User: The target is a peptidase A1 domain-containing protein from Opisthorchiidae, possibly just one domain of it: MHSQGLITRRVFSFVFKRGGVDGTVIFGEFSKDQIRGRVHYVPLVHSSPTVTSWIVQVESITCEDGTSLVDNFSALLDTGSSRSYLPRILVDRLFSGVWAITSANGDIPCSAREEMPKLIVNLHRFHLSWLPKQYIVQLDTGLCQPGIQAIDPSVPVEAVLGLSFLRHSITVFDADSLRVGFAGIV

The starting binder is an antibody Fv: VH: QVQLLQGGAGLLKPSETLSLTCAVYGGAFKRLKLSWIRQPPGKGLEWIGEINAQGLTAYNPSLESRISISVDTSKNQVFLRVRFVTAADTAVYFCSGKFYDEEINSIIQIWGQGTMVTVSS VL: DIVMTQSPLSLPVTPGEPASISCRSSQSLEDFQGNTNLVWYLQKPGQAPHLLIYLVSIRASGVPGRFSGSGSGTDFTLKISRVEVEDVGVYYCMQRTPDSDTFGQGTKLEIK

Modelled complex:
């Protein structure tokens, strides 16, 4: 409804409370009191005069010590996906030892959260931490499953960053400036 | 082993456009993140800007109106242009790239040899 | 704009002595997750700079263990536990934020 003057800017934010299960969508500008720190923006990839998809460039995903797991791919930000779907080389490098102890249902021991590395998602001039407790999800059974899977090669995007990534920060979708912002949760 | 080789003319008159190149050898250009940095004679380092393999840039705000950085992926080259040069633009210009080195499984930073640019009055 | 201020600007040292270089930013370099992108470079005479320390405290490949980095917020330190003759040169800190990279003015380490 931007063209009708109902919303002065084409901006929305996906916001989680710390420890919350579901996200909330906020339309338009938000006050600085709703975030911790400032918003860090990255540009959209494949931009046209209108936004067709929320795709950003991921320059690399590394371990905390700088070891690179995967370089240079684009990712769709998808608040409708519970998991993230990433290039197979990352998934193989990160979870290869875990597959040996994975049940038929894809369950893994939650102790993996203690042994798996902190990941650094490197974007355009900005990076985000992604912790084992964030990318390994605990089920009602008390067992865990990876919140990261290999992207299906038939899908027309290189990667999807879903809620296993997005729920740990505020994500700002700015159609006017053709960019995505990240900010801390209060 | 990745190498950065710089090219471009080093003597300019005021108001001309500086054009420099940085050629990338021995590495995967698609993983490129490359910066331009300059150093006036006897002075410290100044960041000019950065570009990645997708052409996304960031520029020093004080220089932004006069500079452009571009990439030609077919030639594995990065270019710097500085418009309307003055004597204040006299410096050694470096390109520097961050690359993943598979032998050590780590990101490293490699520098070009530097290009001396003089803007004469 | 973030201003990076180094001290001292000149550091004469006898080989075998420790050395310490301070770098202060005009504002906090921490992002909302507590991460800081602060880098140290050494430029030896007649050479391009080379990476010593990144992310405040991580030594680059091939950098001797006598180099260490520390700090948080606005205050950062590079330490050399025992200076060697090959350590001569100009040391720069650099901050990196989404907006820009900014160098300190440099600290010239000399043998005396």
């Amino acid at each position: 409804m931007h063209s009708q003057g109902l919303i002065t800017r084409r901006v929305f934010s996906f916001v989680f409370k710390r420890g919350g299960v579901d996200g909330t969508v906020i339309f338009g500008e938000f006050s600085k009191d709703q975030i911790r720190g400032r918003v860090h923006y990255v540009p959209l990839v494949h931009s046209s005069p209108t936004v067709t998809s929320w795709i950003v460039q991921v320059e690399s995903i590394t371990c905390e010590d700088g070891t690179s797991l995967v370089d240079n791919f684009s990712a769709l930000l998808d608040t409708g996906s519970s998991r993230s779907y990433l290039p197979r080389i990352l998934v193989d490098r990160l979870f290869s030892g875990v597959w040996a102890i994975t049940s038929a249902n894809g369950d893994i021991p939650c102790s993996a959260r203690e042994e798996m590395p902190k990941l650094i998602v490197n974007l355009h001039r900005f990076h985000l931490s992604w912790l084992p407790k964030q990318y390994i999800v605990q089920l009602d059974t008390g067992l865990c499953q990876p919140g990261i899977q290999a992207i299906d090669p038939s899908v027309p995007v290189e990667a999807v960053l879903g809620l296993s990534f997005l729920r740990h920060s505020i994500t700002v979708f700015d159609a006017d400036s053709l960019r995505v912002g990240f900010a801390g949760i209060v | 082993q990745v190498q950065l080789l710089q090219g471009g003319a080093g003597l300019l008159k005021p108001s001309e456009t500086l054009s420099l190149t940085c050629a990338v050898y021995g590495g995967a250009f698609k993983r490129l993140k490359l910066s331009w940095i300059r150093q006036p004679p006897g002075k410290g380092l100044e960041w000019i800007g950065e570009i990645n393999a997708q052409g996304l840039t960031a520029y020093n705000p004080s220089l932004e109106s006069r500079i452009s950085i571009s990439v030609d992926t077919s030639k594995n080259q990065v270019f710097l242009r500085v418009r309307f040069v003055t004597a204040a633009d006299t410096a050694v210009y470096f390109c520097s790239g961050k690359f993943y080195d598979e032998e050590i499984n780590s990101i490293i930073q490699i520098w070009g040899q530097g290009t001396m640019v003089t803007v004469s009055s | 704009d973030i201003v990076m201020t180094q001290s001292p600007l000149s550091l004469p040292v006898t080989p075998g002595e420790p050395a310490s270089i301070s770098c202060r930013s005009s504002q906090s370099l921490e992002d909302f997750q507590g991460n800081t992108n602060l880098v140290w470079y050494l430029q030896k005479p007649g050479q391009a700079p080379h990476l010593l320390i990144y992310l405040v405290s991580i030594r680059a490949s091939g950098v001797p263990g006598r180099f260490s980095g520390s700090g948080s917020g606005t205050d950062f330190t590079l330490k050399i536990s025992r200076v060697e003759v090959e350590d001569v040169g100009v040391y720069y800190c650099m901050q990196r934020t989404p907006d820009s990279d900014t160098f300190g003015q440099g600290t010239k380490l000399e043998i005396k």

Where does it sit?

Advisor: The light chain covers a largely hydrophobic patch around target H40, F126, L128 and F182, beside R38. The heavy chain reaches Q57, E59 and the stretch from S68 to N72, and both chains surround R125. Binder residues carry H: or L: for heavy or light, target residues have no prefix, and numbering is sequential along each chain. All structures and binding effects here are computed, not measured.

User: What does H:I107S do in the first round?

Advisor: H:I107, in CDR-H3, has no stable contact with the target. Predicted affinity increases, and the mutation is kept. The serine only grazes S68, but hydrogen bonds appear from H:Y100 to R93 and from L:N35 to K118. A smaller side chain may let the loop settle better.

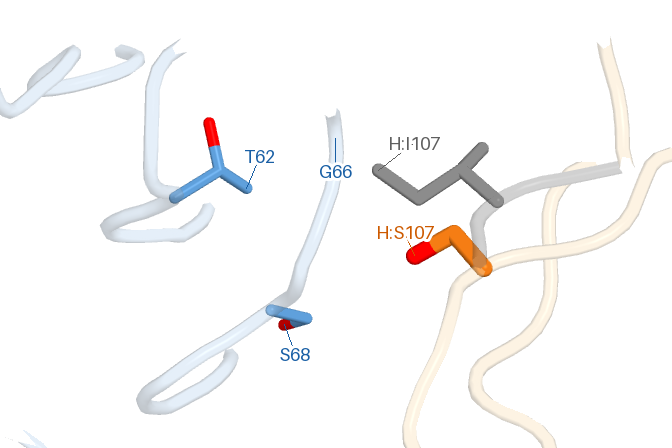
H:I107S near T62, G66 and S68, with the old side chain gray, the new one orange and target residues blue. Only one of the repeated predictions is pictured each time, with dashes for its possible hydrogen bonds; the discussion ignores those that don't recur across predictions.

User: What about L:T97S?

Advisor: L:T97, in CDR-L3, hydrogen-bonds to R125 through its backbone. Predicted affinity is about level with the best design so far, so threonine stays. Serine makes the same bond, which presumably has little need for threonine's methyl group.

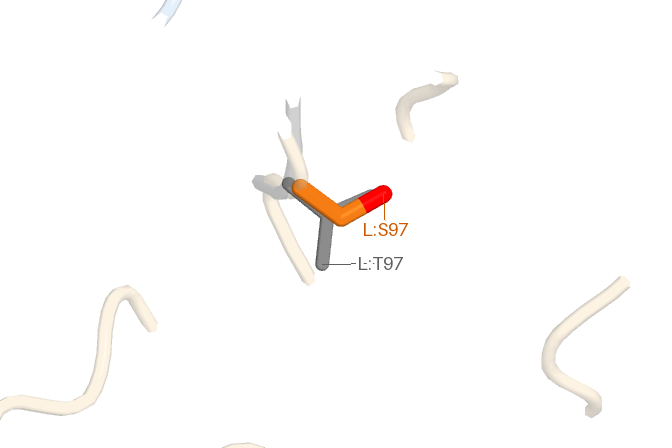
L:T97S, with no target residue close enough to be drawn.

User: And L:P98G, next door?

Advisor: L:P98 rests against H40 and R125, with a backbone hydrogen bond to R125. The mutation is computed to be unfavorable and is dropped. Glycine keeps that bond but loses the packing, and L:T97 loses its own bond to R125. Added flexibility probably loosens the loop.

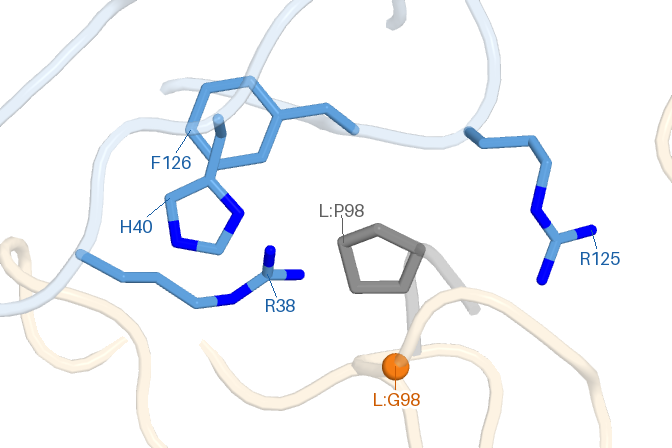
L:P98G with R38, H40, R125 and F126.

User: How do H:L56T, L:Q33W and L:N37T fare together?

Advisor: H:L56, in CDR-H2, lies against P43 and H124. In CDR-L1, L:Q33 contacts L128 and S129 and hydrogen-bonds to the S129 backbone, while L:N37 brushes H127. Predicted affinity is lower, and none is kept.

Both threonines retain the old contacts. The tryptophan extends to H40 and A183, while L:F32 loses H40, F126 and L128. The large ring may crowd its neighbor out of the patch, though this round cannot separate the three mutations.

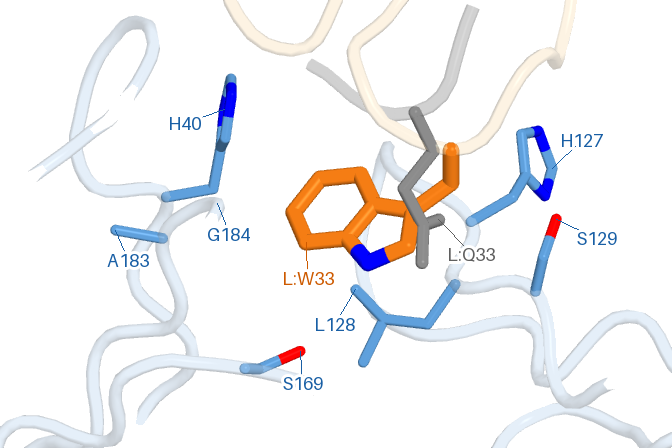
L:Q33W with H40, L128, S129 and A183.

User: What happens with H:R31K, H:Q54Y and L:D99E?

Advisor: H:R31, in CDR-H1, forms a salt bridge with D71. H:Q54, in CDR-H2, leans on Q57, and L:D99, in CDR-L3, pairs with R38. Predicted affinity decreases, so the set is discarded. The lysine turns to N72 and E158, the tyrosine touches V45 and Q57, and the glutamate still pairs with R38. These contacts single out no cause.

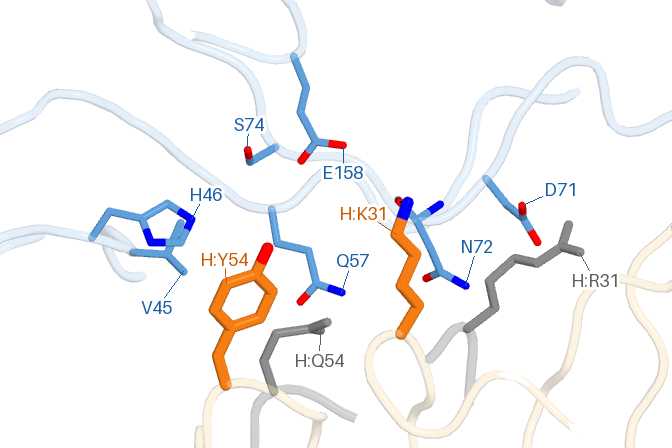
H:R31K and H:Q54Y with V45, Q57, D71, N72 and E158.

User: What does H:L34W do?

Advisor: H:L34, in CDR-H1, makes no lasting target contact. Predicted affinity is essentially unchanged, and leucine stays. Tryptophan does not engage the target either. Nearby, H:L32 gains contact with D71 while H:K30 loses its backbone bond to N72, changes that may offset each other.

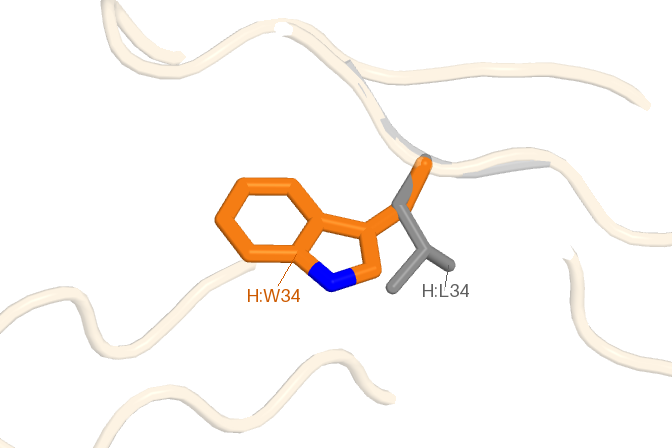
H:L34W, with no target residue near enough to show.

User: How about H:L56I, H:S107N and L:F32L?

Advisor: H:L56 contacts P43 and H124, and H:S107 skims S68. L:F32, in CDR-L1, nestles among H40, F126, L128, S169, F182, A183 and G184, with a backbone bond to R36. Predicted affinity is far lower, and all three are rejected.

L:L32 lacks the contacts with R36, S169 and G184, H:I56 adds Q57, and H:N107 has no stable partner. The binder shifts on the target, and H:Y100 loses D71 and R93. Removing an aromatic anchor is a plausible cause, but it is not tested alone.

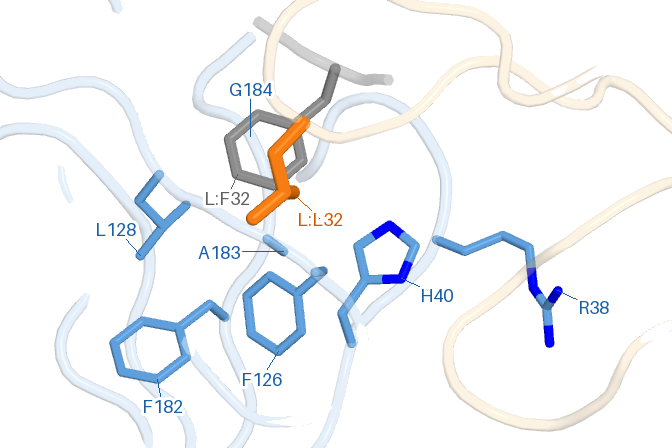
L:F32L with H40, F126, L128, F182, A183 and G184.

User: And H:R31K by itself?

Advisor: The arginine lies against D71 and pairs with its charge. Predicted affinity holds about steady, so arginine remains. Lysine only grazes D71 and N72, suggesting that this salt bridge contributes little.

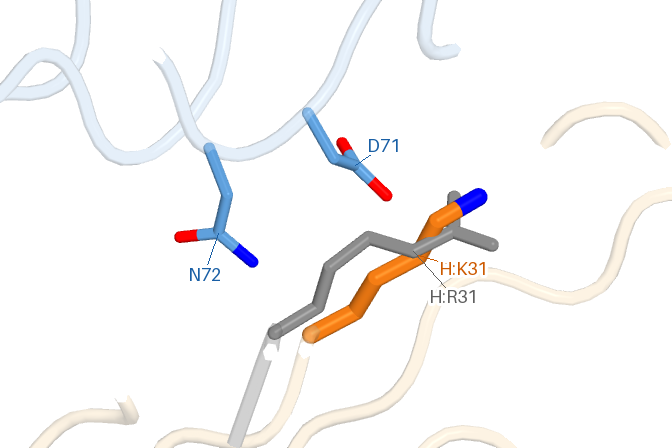
H:R31K with D71 and N72.

User: And H:Q54Y by itself?

Advisor: The glutamine rests on Q57. Tyrosine is computed to be unfavorable and is not kept. It adds contact with H46 and a hydrogen bond to Q57, so the contacts do not explain the result. Its bulk may fit poorly, which could also have hurt the earlier combination containing it.

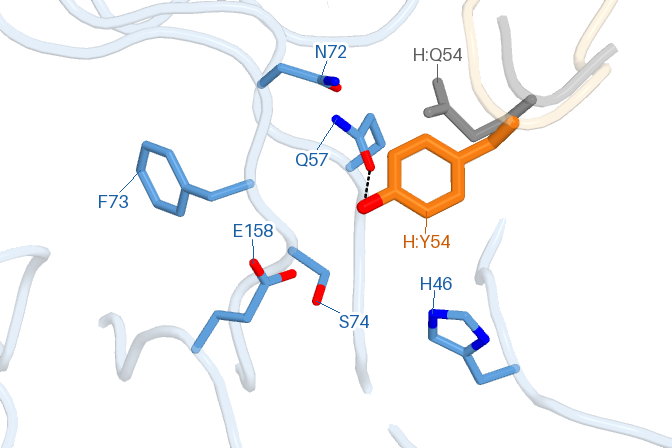
H:Q54Y with H46, Q57 and N72.

User: What comes of H:R31K, H:N105L and L:P98D together?

Advisor: H:R31 pairs with D71, H:N105 in CDR-H3 hydrogen-bonds to R93, and L:P98 sits against H40 and R125. Predicted affinity is higher, and all three enter the best design so far.

The aspartate preserves proline's contacts and adds a salt bridge to R38 and a hydrogen bond to H40. The leucine meets T67 and bonds backbone to backbone with S68. H:Y100 also bonds to the S68 backbone, and H:E102 pairs with R93. The lysine makes only faint contact and changes little alone, so the gain probably comes from one or both of the others.

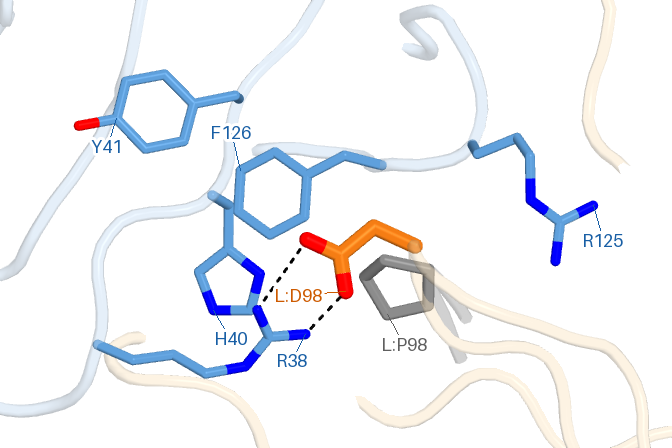
L:P98D with R38, H40 and R125.

User: What about L:D99L?

Advisor: L:D99 forms a salt bridge with R38. There is little change in predicted affinity, and aspartate stays. Leucine lies against R38 instead, and the H:E102 bridge to R93 disappears. With L:D98 now beside R38, a second negative charge may be dispensable.

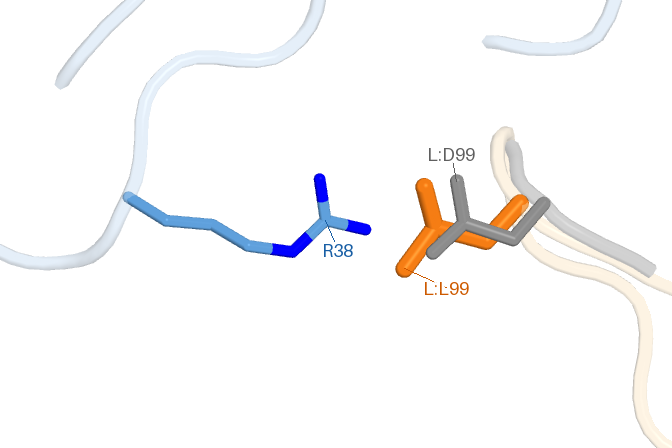
L:D99L with R38.

User: How does H:Q54V fare?

Advisor: H:Q54 still leans on Q57. Predicted affinity increases, so valine is carried forward. It keeps the Q57 contact, H:N52 gains a hydrogen bond to E59, and the backbone bond to N72 passes from H:K30 to H:K31. H:K33 loses packing against E59, and H:E102 its bridge to R93. Given the tyrosine result, a compact side chain seems to suit this spot.

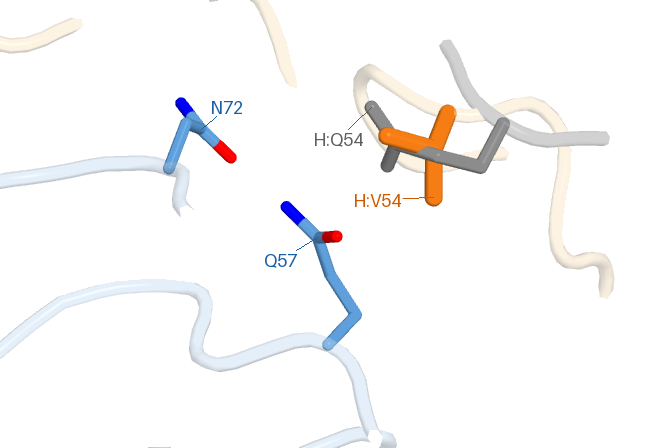
H:Q54V with Q57 and N72.

User: What do H:E102D, H:L105P and L:T97Q do?

Advisor: In CDR-H3, H:E102 brushes R93, while H:L105 contacts T67 and R93 and bonds to the S68 backbone. L:T97 has its backbone bond to R125. The combination is computed to be unfavorable and is dropped.

The aspartate makes a backbone bond to R93 but brings its negative charge near D71. Proline keeps T67 and S68 but loses R93, and the glutamine gives up R125. H:Y100 trades its bonds to S68 and R93 for one to S60. Repulsion and loop distortion could both contribute.

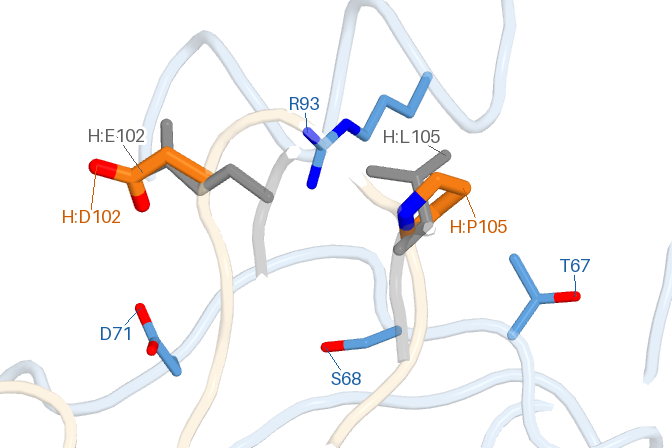
H:L105P and H:E102D with T67, S68, D71 and R93.

User: And H:L56R, L:N35S and L:D98Q?

Advisor: H:L56 touches P43 and H124. L:N35, in CDR-L1, contacts H127 and hydrogen-bonds to S129, while L:D98 engages R38, H40 and R125. Predicted affinity decreases, and none is retained.

The arginine exchanges H124 for a bond to the L44 backbone, and the serine bonds to H127 instead of S129. The glutamine reaches the Y41 and H124 backbones but loses R38 and H40. Losing that charge pair may matter, though its share is unknown.

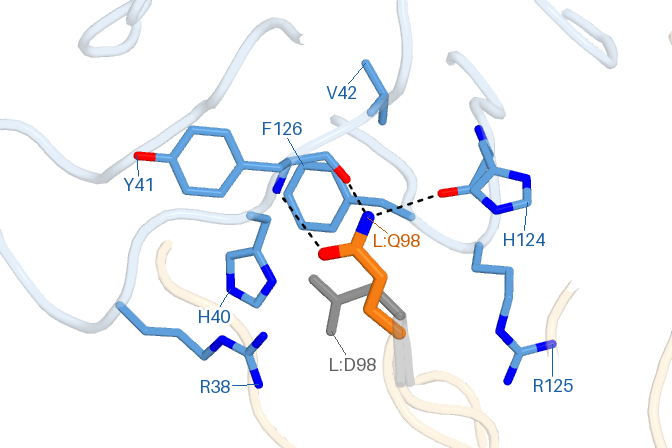
L:D98Q with R38, H40, Y41, H124 and R125.

User: Which design is best overall?

Advisor: It carries H:R31K, H:Q54V, H:N105L, H:I107S and L:P98D. Its predicted affinity is far higher than at the start, and its interface is modelled with confidence. Its sequence is: VH: QVQLLQGGAGLLKPSETLSLTCAVYGGAFKKLKLSWIRQPPGKGLEWIGEINAVGLTAYNPSLESRISISVDTSKNQVFLRVRFVTAADTAVYFCSGKFYDEEILSSIQIWGQGTMVTVSS VL: DIVMTQSPLSLPVTPGEPASISCRSSQSLEDFQGNTNLVWYLQKPGQAPHLLIYLVSIRASGVPGRFSGSGSGTDFTLKISRVEVEDVGVYYCMQRTDDSDTFGQGTKLEIK

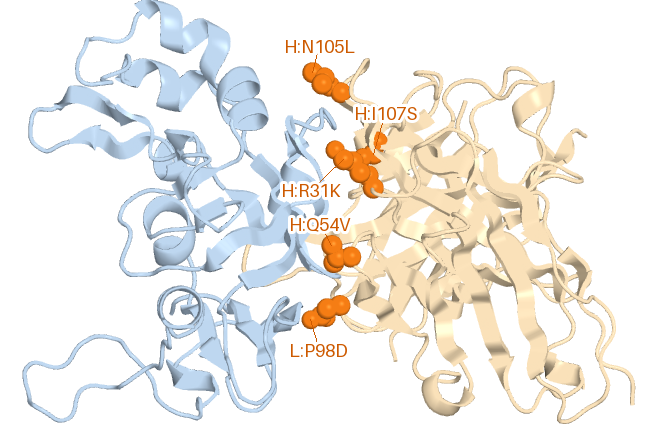
The final complex, with the target pale blue, the binder pale orange and changed side chains as orange spheres.

User: What does this target want from a binder?

Advisor: The predictions favor phenylalanine at L:32 in the patch around F126, L128 and F182, and acidic side chains facing the arginines: L:D98 at R38, and H:E50 and L:D101 at R125. They also favor compact residues at H:54 and H:107, leucine at H:56 against P43 and H124, and H:Y100 and H:L105 along S68 and R93. Of these, only the preferences at H:54 and H:107 come from single mutations. The rest are inferred from contacts or combinations.

The predictions argue against tyrosine at H:54 and glycine at L:98. Less certainly, they argue against shrinking L:F32, crowding it with a large ring at L:33, or placing negative charge beside D71.